# Substitutions in a minibinder against a Bacillales DUF2294 family protein

The target was a DUF2294 family protein from Bacillales.

Target sequence: MLMKQPLNTIKQEVTRAYNSINQEIFGMGVRSQRIDFVENKIYISAIHKRIPALKILDECDRTLTIQVDKALIEANKRLLREQLELIVGVPIKTILKDYDPQTEYSVTVIIFMENLESNHLQVGTSRNN

Starting binder sequence: PTERLRRELDRLYEEARDRQTRQEIWIAQFALDKGRPDNAEIVVEFIVRDNPNPDPDIKRQLEAVIAELRAAQ

Here is the predicted structure of the unmutated complex.
């Protein structure tokens, strides 16, 4: 449904969705992020604070906090798929994501079924009215 | 500062703390579901110290987790 959306508008909507989902899943906002569209992919790198209770558990049971991190990442991917497919208008092939609690650095790669850069989403949508 | 501005800032602070608390309650429940009441207790103790008077809805969620924790001990 993005036949007439300019790419810059799509990038803004993706950024807003990413930030909103991150706040919902982790309870905290993103301190900084960079979002790049390259061919059929969106690359997101971000810094967000470790949930304080998890910082405490990291010191005494990292095996459990690895499981928590995995569950939170899976919930995050599910919400990203639901919202980003609607925003971008292209089906998602896969989402890869990881978070390093020591540096608070996060990477997300969203791979779509079609190329996003070539105005492919806008082909046949030139306004002539 | 005006009383209206002070109330608004207090409300925003409390909302942010409550969002963090809601997620930390989920973590405590996760630990219970994994058979780790010791870890759930650590999280609950942190929550009570960090957010002693949460919104009533969050308080109910926390009390449910505390009840389950006590039953597991």
């Amino acid at each position: 449904m993005l036949m007439k959306q300019p790419l810059n508008t799509i990038k803004q909507e993706v950024t807003r969705a990413y930030n909103s989902i991150n706040q919902e899943i982790f309870g905290m906002g993103v301190r900084s992020q960079r979002i790049d569209f390259v061919e059929n992919k969106i690359y997101i790198s971000a810094i967000h604070k470790r949930i304080p209770a998890l910082k405490i558990l990291d010191e005494c049971d990292r095996t459990l906090t690895i499981q928590v991190d995995k569950a939170l990442i899976e919930a995050n991917k599910r919400l990203l798929r639901e919202q980003l497919e609607l925003i971008v208008g292209v089906p998602i092939k896969t989402i890869l994501k990881d978070y390093d609690p020591q540096t608070e650095y996060s990477v997300t790669v969203i791979i779509f079924m079609e190329n996003l850069e070539s105005n492919h989403l806008q082909v046949g949508t030139s306004r002539n009215n | 500062p005006t009383e209206r501005l002070r109330r608004e800032l207090d409300r925003l602070y409390e909302e942010a703390r409550d969002r963090q608390t809601r997620q930390e309650i989920w973590i405590a429940q996760f630990a219970l579901d994994k058979g780790r009441p010791d870890n759930a207790e650590i999280v609950v103790e942190f929550i009570v110290r960090d957010n002693p008077n949460p919104d009533p809805d969050i308080k109910r969620q926390l009390e449910a987790v505390i009840a389950e924790l006590r039953a597991a001990q």

All structures and binding outcomes described here were computed rather than measured.

## Variant 1: A31M and R36L

In the starting binder, A31 in helix 1 only grazed target L64, while R36, in the following loop, formed a salt bridge with target D61. With both replaced, predicted binding was essentially unchanged, and the starting design was kept.

M31 packed against target L57 and L64, and L36 also rested on L64. The salt bridge was gone, however, and binder N39 lost its contacts with target D61 and L64. New hydrophobic packing may have roughly offset the lost polar interactions.

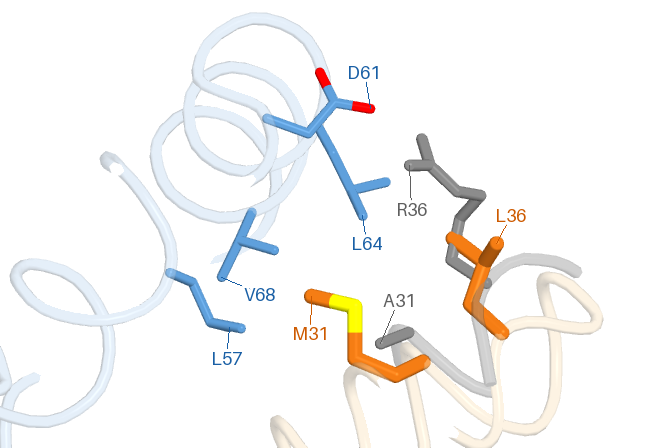
A31M and R36L beside target L57, D61, L64 and V68, with old side chains in gray, new ones in orange and target residues in blue. Only one of the repeated predictions is pictured each time, with dashes for its possible hydrogen bonds; the description keeps to bonds found in a majority of the models.

## Variant 2: E24D

Binder E24, in helix 1, lay against target I51 and A53 and hydrogen-bonded to the backbone of A53. Shortening it to aspartate was expected to reduce affinity sharply.

D24 made only glancing contact with those residues and formed no such hydrogen bond. Binder I27 also lost target I51, and binder V43 lost target A53. Aspartate keeps the charge but is one methylene shorter, so reach was probably what mattered. A backbone partner has little freedom to move toward a shorter side chain.

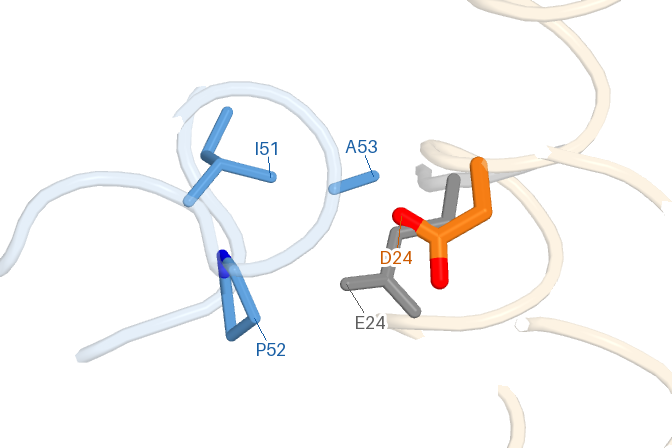
E24D with target I51, P52 and A53.

## Variant 3: Q20M, E24R and K34N

These substitutions all lay in helix 1, where Q20 had touched target P52, E24 had held target I51 and A53, and K34 had leaned on target L64. The variant was a far poorer predicted binder than the starting design.

It could not be placed reliably on the target, so there were no new contacts to read. Given the sensitivity of E24 in variant 2, a longer residue of opposite charge was the leading suspect, although the other substitutions could have contributed.

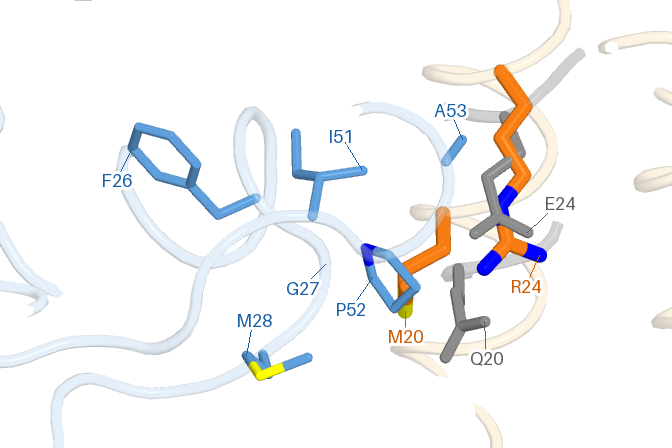
E24R and Q20M with target F26, G27, M28, I51, P52 and A53.

## Variant 4: F30M

The ring of binder F30, in helix 1, covered L64, Q67 and V68 on a target helix. With methionine in its place, the design underperformed the start by a wide margin in silico.

M30 kept target V68 and reached A71, but left L64 and Q67. Binder W26 gained target A71, while binder K34 lost target L64. Hydrophobicity alone seemed insufficient here, perhaps because a thin, flexible chain could not cover the helix as a broad ring did.

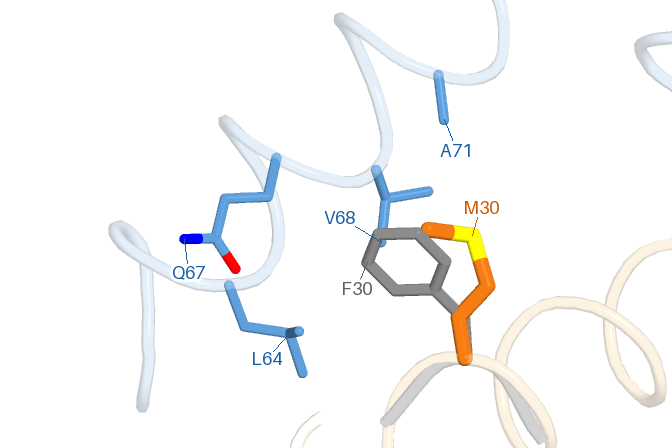
F30M next to target L64, Q67, V68 and A71.

## Variant 5: Q20E, F30Y and R36E

Glutamates replaced binder Q20, which touched target P52, and R36, which paired with target D61. Binder F30, over target L64, Q67 and V68, gained a hydroxyl. Together the substitutions were predicted to weaken binding.

E20 added packing with target G27 and M28 and a salt bridge with K49, and Y30 kept the contacts of the old ring. E36, however, put a negative charge near target D61. Binder Q23 also switched its backbone hydrogen bond from target I25 to target E24, and binder K34 lost target L64. Charge repulsion or the cost of burying the hydroxyl may have outweighed the gains.

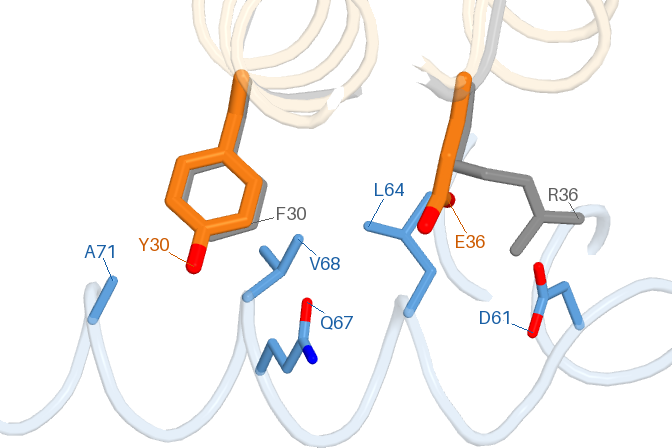
F30Y and R36E with target D61, L64, Q67, V68 and A71.

## Variant 6: R19Y, K34V and F46I

In helix 1, binder R19 touched target Q23 and binder K34 touched target L64. In helix 2, F46 lay across target P52, A53 and I56. Replacing all three gave a poorer predicted binder than the start.

Y19 still met target Q23, V34 only brushed target L64 and Q67, and I46 kept target A53 and I56 but not P52. Binder Q20, Q23 and W26 gained packing, yet binder E24 lost target I51 and its hydrogen bond to A53. That indirect loss may explain the result, though it could not be assigned to one substitution.

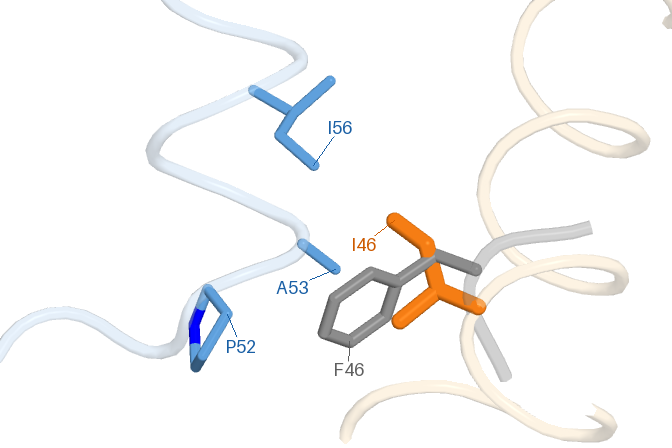
F46I beside target P52, A53 and I56.

## Variant 7: I27V and N39I

Binder I27, in helix 1, sat against target I51 and L54. N39, in helix 2, touched target L57, D61 and L64 and hydrogen-bonded to D61. This pair of substitutions was expected to reduce affinity greatly.

V27 contacted target L54 and L57 but no longer I51, and I39 kept the target leucines without bonding to D61. Binder I42 and V43 lost their packing, although binder Q23 and W26 made new contacts. A smaller residue at 27, a branched one at 39, or both may have unseated helix 2.

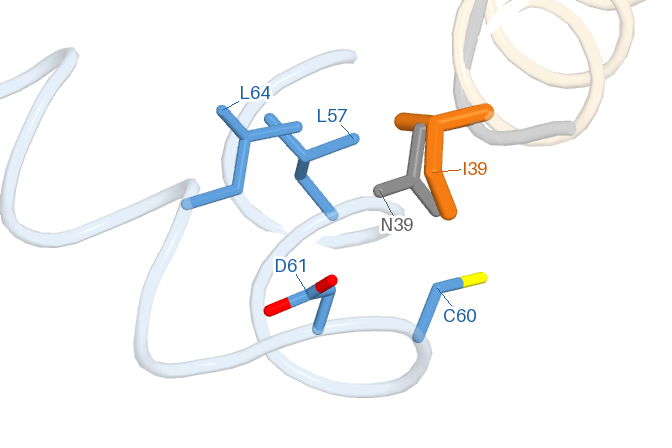
N39I with target L57, C60, D61 and L64.

## Variant 8: E24K, I42L and V43I

Lysine replaced binder E24, the partner of the target A53 backbone. Two conservative substitutions in helix 2 altered I42, which touched target L57, and V43, which touched target A53 and L57. In silico, the variant severely underperformed the starting design.

No dependable binding arrangement emerged. As in variant 3, a positive residue at 24 was a plausible cause, but altered branching and bulk in helix 2 could not be excluded.

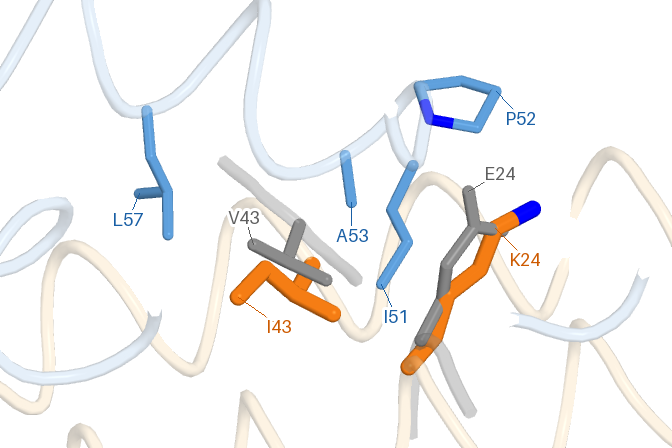
E24K and V43I with target I51, P52, A53 and L57.

## Variant 9: I27F

This substitution enlarged binder I27, which nestled against target I51 and L54. It was predicted to weaken binding drastically.

The modelled complex was too uncertain to interpret. Because nothing else changed, the loss belonged to position 27, where a rigid ring was probably too bulky for the space that isoleucine filled.

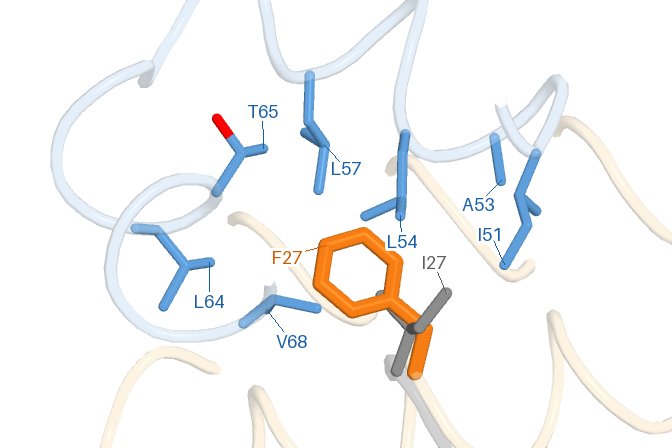
I27F among target I51, A53, L54, L57, L64, T65 and V68.

## Variant 10: E24Q and I27S

Binder E24 and I27 together covered target I51, A53 and L54. Changing them to glutamine and serine produced a much poorer predicted binder.

Again the binder had no trustworthy placement. Glutamine keeps the length of glutamate without its charge, while serine removes most of the nonpolar surface of isoleucine. Either could have undermined this patch.

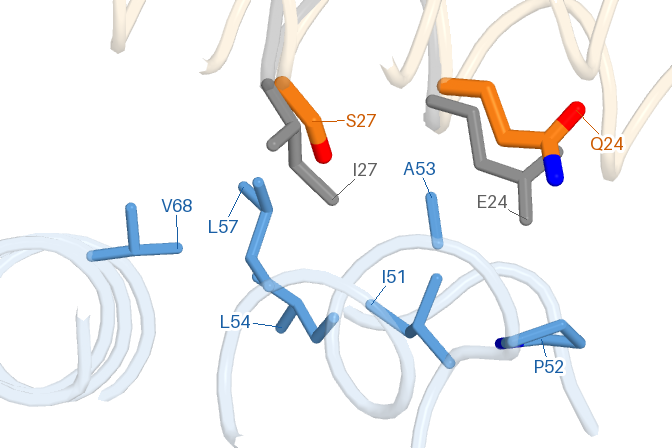
I27S and E24Q in superimposed binders, with target I51, P52, A53, L54, L57 and V68.

## Variant 11: K34T

Binder K34, near the end of helix 1, rested on target L64. Threonine left the expected affinity about the same, so the start remained the best design so far.

T34 only skimmed target L64 and Q67, while binder Q20 picked up target M28 and binder R36 hydrogen-bonded to target Q67. The lysine contact was probably minor or easily compensated.

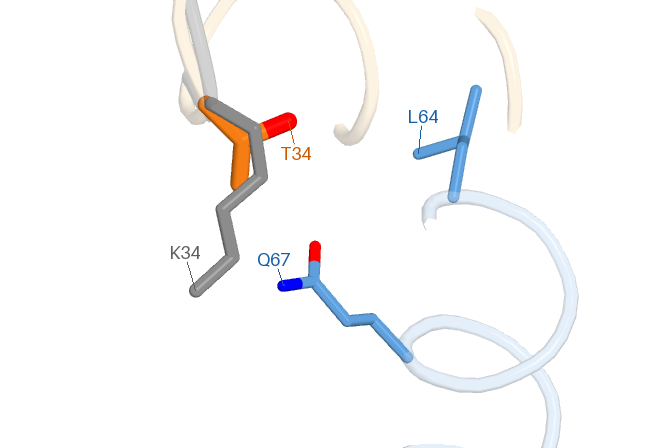
K34T near target L64 and Q67.

## Variant 12: R4Y, Y13E and Q61A

Binder R4 and Y13, in helix 1, and Q61, in helix 3, had no consistent contact with the target. The variant outperformed the start in silico and became the best design so far, carrying all three substitutions forward.

The new residues made no lasting target contacts either, so the interface did not explain the gain. An effect on the binder's own fold was possible, since alanine, for example, favors helices, but no substitution was tested alone.

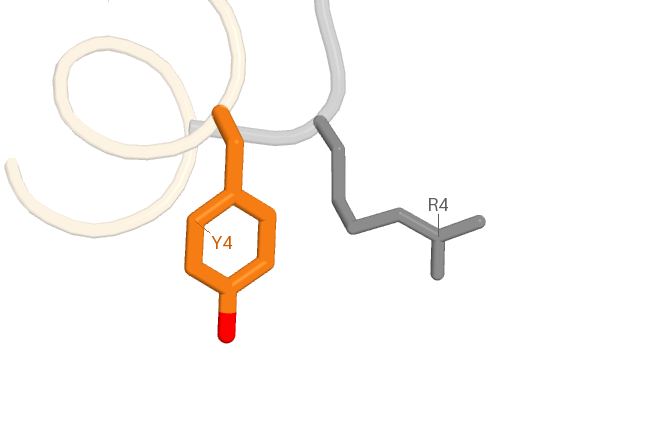
R4Y in superimposed binders, with no target residue near enough to be drawn.

## Variant 13: R36N, N39Y and F46L

Binder R36 and N39 both engaged target D61, with N39 also touching target L57 and L64, while F46 covered target P52, A53 and I56. Relative to variant 12, these substitutions were predicted to weaken binding greatly.

N36 hydrogen-bonded to target D61, Y39 hydrogen-bonded to target T65, and L46 kept target A53 and I56. Despite added packing elsewhere, binder E24 lost target I51 and its bond to A53, and binder V43 lost A53 too. Variant 6 had disturbed E24 in the same way, suggesting that a branched aliphatic residue at 46 supported this region poorly.

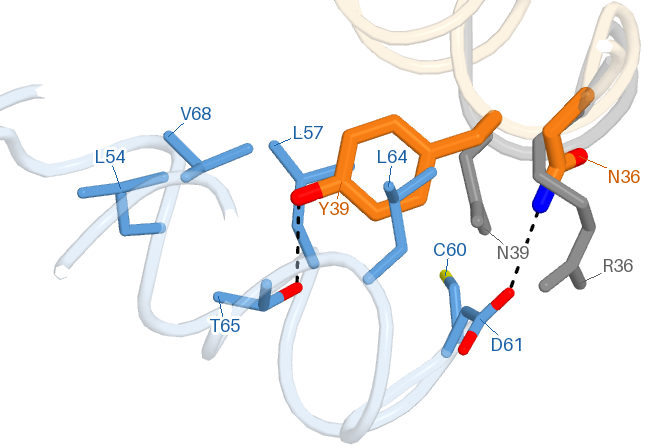
N39Y and R36N with target L54, L57, C60, D61, L64, T65 and V68.

## Variant 14: Q23R

Binder Q23, in helix 1, hydrogen-bonded to the backbone of target I25 and touched target F26. Arginine was expected to enhance affinity over variant 12, and it was kept in the best design so far.

R23 bonded to the backbones of target E24 and I25 and packed against target I25, F26 and L72. Backbone carbonyls at the end of a helix often lack partners, which probably suited the hydrogen-bond donors of arginine, while its long stem supplied nonpolar contact.

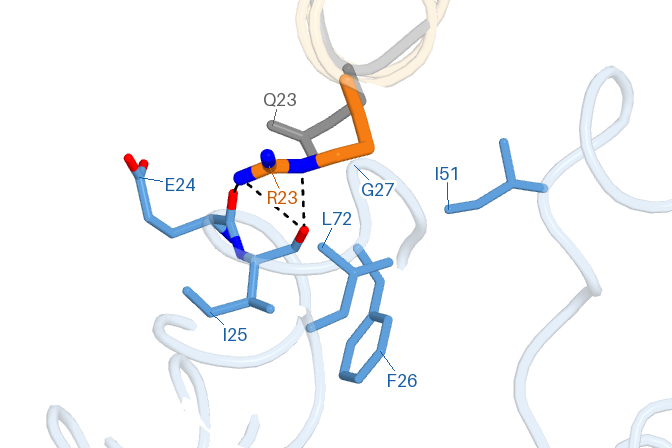
Binder Q23R with target E24, I25, F26, G27, I51 and L72.

## Variant 15: A16M and F30Y

Binder A16, in helix 1, scarcely reached target G27, and F30 now spanned target L64, Q67, V68 and A71. Substituting both gave a far poorer predicted binder than variant 14.

M16 added no firm contact, and Y30 lost target A71 while keeping the rest. The hydroxyl may have been unwelcome on this largely nonpolar surface, consistent with variant 5, but neither variant isolated F30Y.

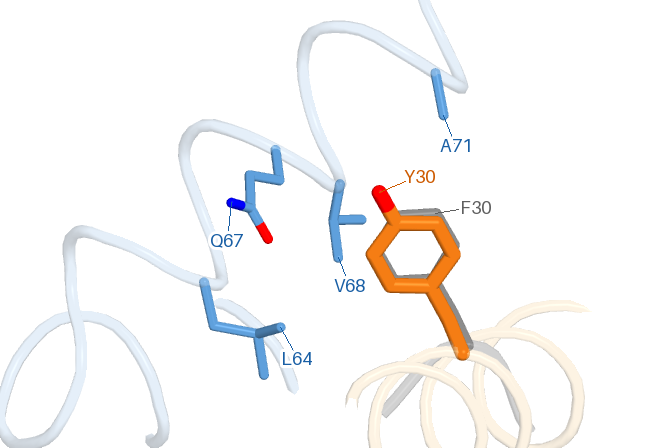
F30Y against target L64, Q67, V68 and A71.

## Variant 16: R36Q

Neutral glutamine replaced binder R36, the loop residue paired with target D61. The variant performed about as well as variant 14 in silico and was not carried forward.

Q36 lay against target L64, and binder I42 gained target C60. Binder K34 lost its packing with target L64, as did N39 with target D61. As in variant 1, the salt bridge appeared dispensable, perhaps because surface charges are already well satisfied by water.

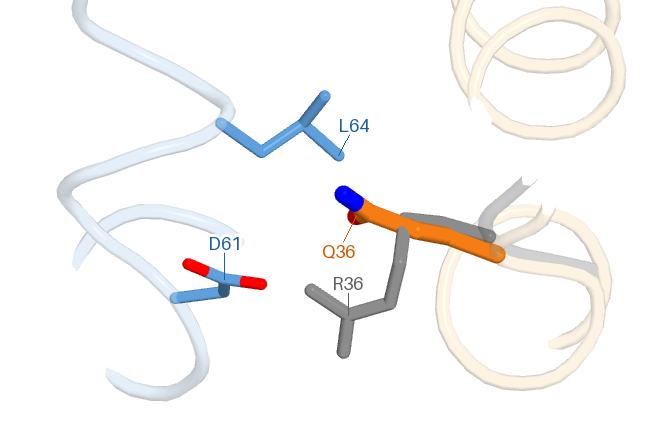
R36Q beside target D61 and L64.

## Variant 17: N39S and F46H

Both substitutions lay in helix 2, where N39 touched target L57 and L64 and bonded to D61, and F46 covered target P52, A53 and I56. The pair was predicted to strengthen binding over variant 14, making this the best design so far.

S39 kept only the hydrogen bond to target D61, while binder R36 now packed against target D61 and L64. H46 retained target A53 and I56, and binder Q20 lost a contact with target M28. Serine may have made room for R36, and the flat histidine ring may have preserved the binder E24 contacts lost in variants 6 and 13. Neither substitution could be credited alone.

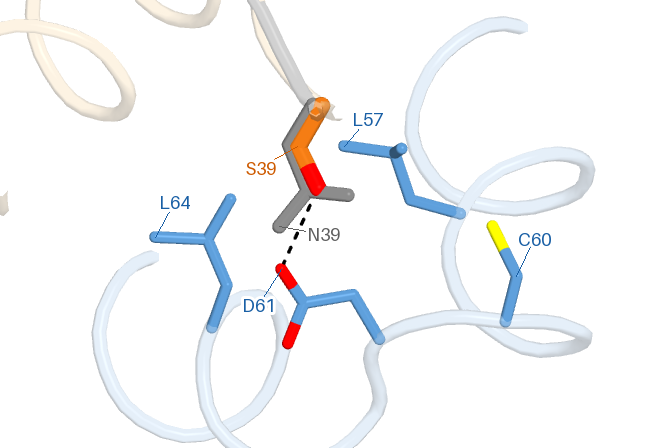
N39S with target L57, C60, D61 and L64.

## Variant 18: A16R and F30N

Binder A16 lay at the fringe of the interface near target G27, whereas F30 covered target L64, Q67, V68 and A71. Their replacement was expected to reduce affinity relative to variant 17.

R16 found no stable partner, and N30 only grazed target L64 and V68. Binder A31 and K34 gained contacts with target L64 and Q67, respectively. These probably fell short of replacing the ring, though R16 may also have carried a cost.

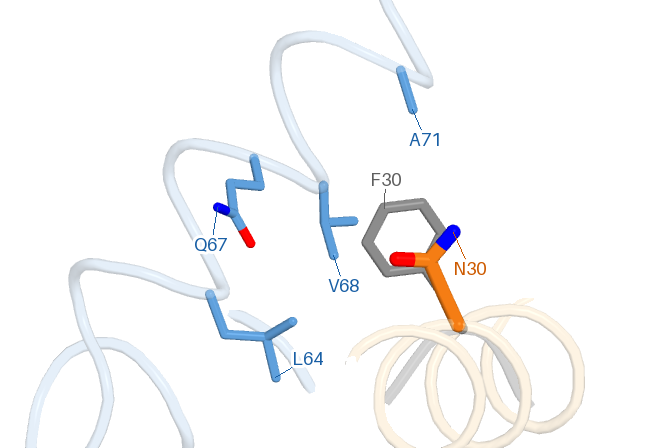
F30N with target L64, Q67, V68 and A71.

## Variant 19: R19Y and R23G

Binder R19 touched target Q23 and G27, while R23 bonded to the backbones of target E24 and I25 and packed around target F26 and L72. With both arginines replaced, the design underperformed variant 17 in silico.

Y19 kept the same partners, but G23 had only faint contact with target I25 and G27. Glycine has no side chain to donate hydrogen bonds and tends to destabilize helices, making R23G the likelier cause.

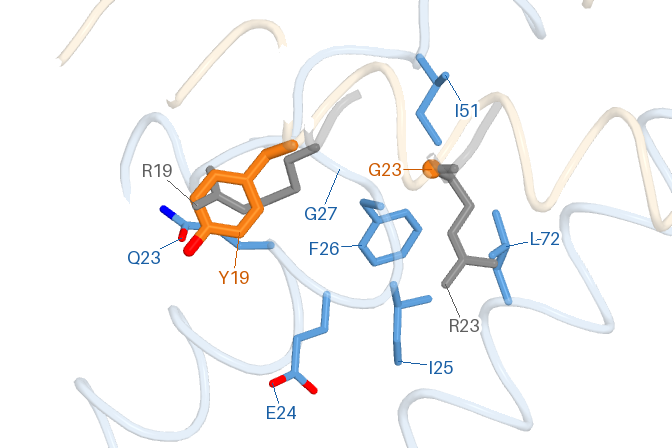
Binder R23G and R19Y with target Q23, E24, I25, F26, G27, I51 and L72.

## The final design

Variant 17 was the best overall and a far better predicted binder than the start. It carried R4Y, Y13E, Q23R, N39S, F46H and Q61A.

Final binder sequence: PTEYLRRELDRLEEEARDRQTRREIWIAQFALDKGRPDSAEIVVEHIVRDNPNPDPDIKRALEAVIAELRAAQ

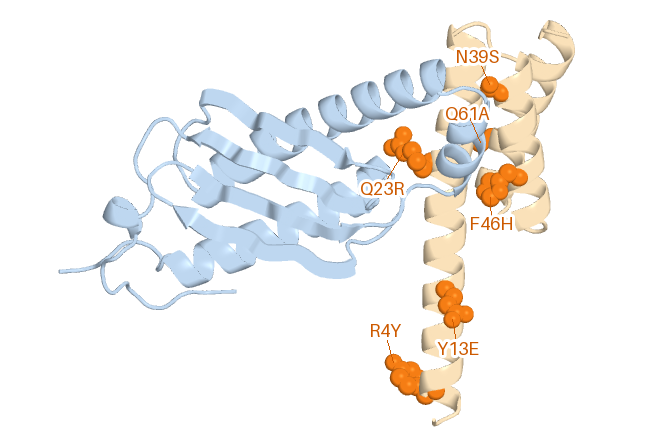
The final complex, with the target in pale blue, the binder in pale orange and side chains that differ from the start as orange spheres.

## What this target wants from a binder

The predictions favored an interface carried by one face of binder helix 1. Arginine at 23 engaged the backbone of target E24 and I25, and glutamate at 24 reached the backbone of target A53. Isoleucine at 27 fitted against target I51 and L54, and phenylalanine at 30 covered the target helix from L64 to A71.

In helix 2, they favored serine at 39 together with histidine at 46, alongside the retained hydrophobic I42 and V43. Binder positions 34 and 36 tolerated some neutral replacements, and the combination of Y4, E13 and A61 helped without steady target contact.

The clearest predicted liabilities were shortening binder E24, enlarging I27 to a ring and exchanging F30 for a flexible chain. Combined substitutions also argued, less directly, against a positive charge at 24, smaller residues at 27, polar groups at 30, glycine at 23, an acid facing target D61, bulk at 39 and branched aliphatic residues at 46. Extra contacts elsewhere did not rescue predicted binding when the backbone hydrogen bond made by binder E24 was lost.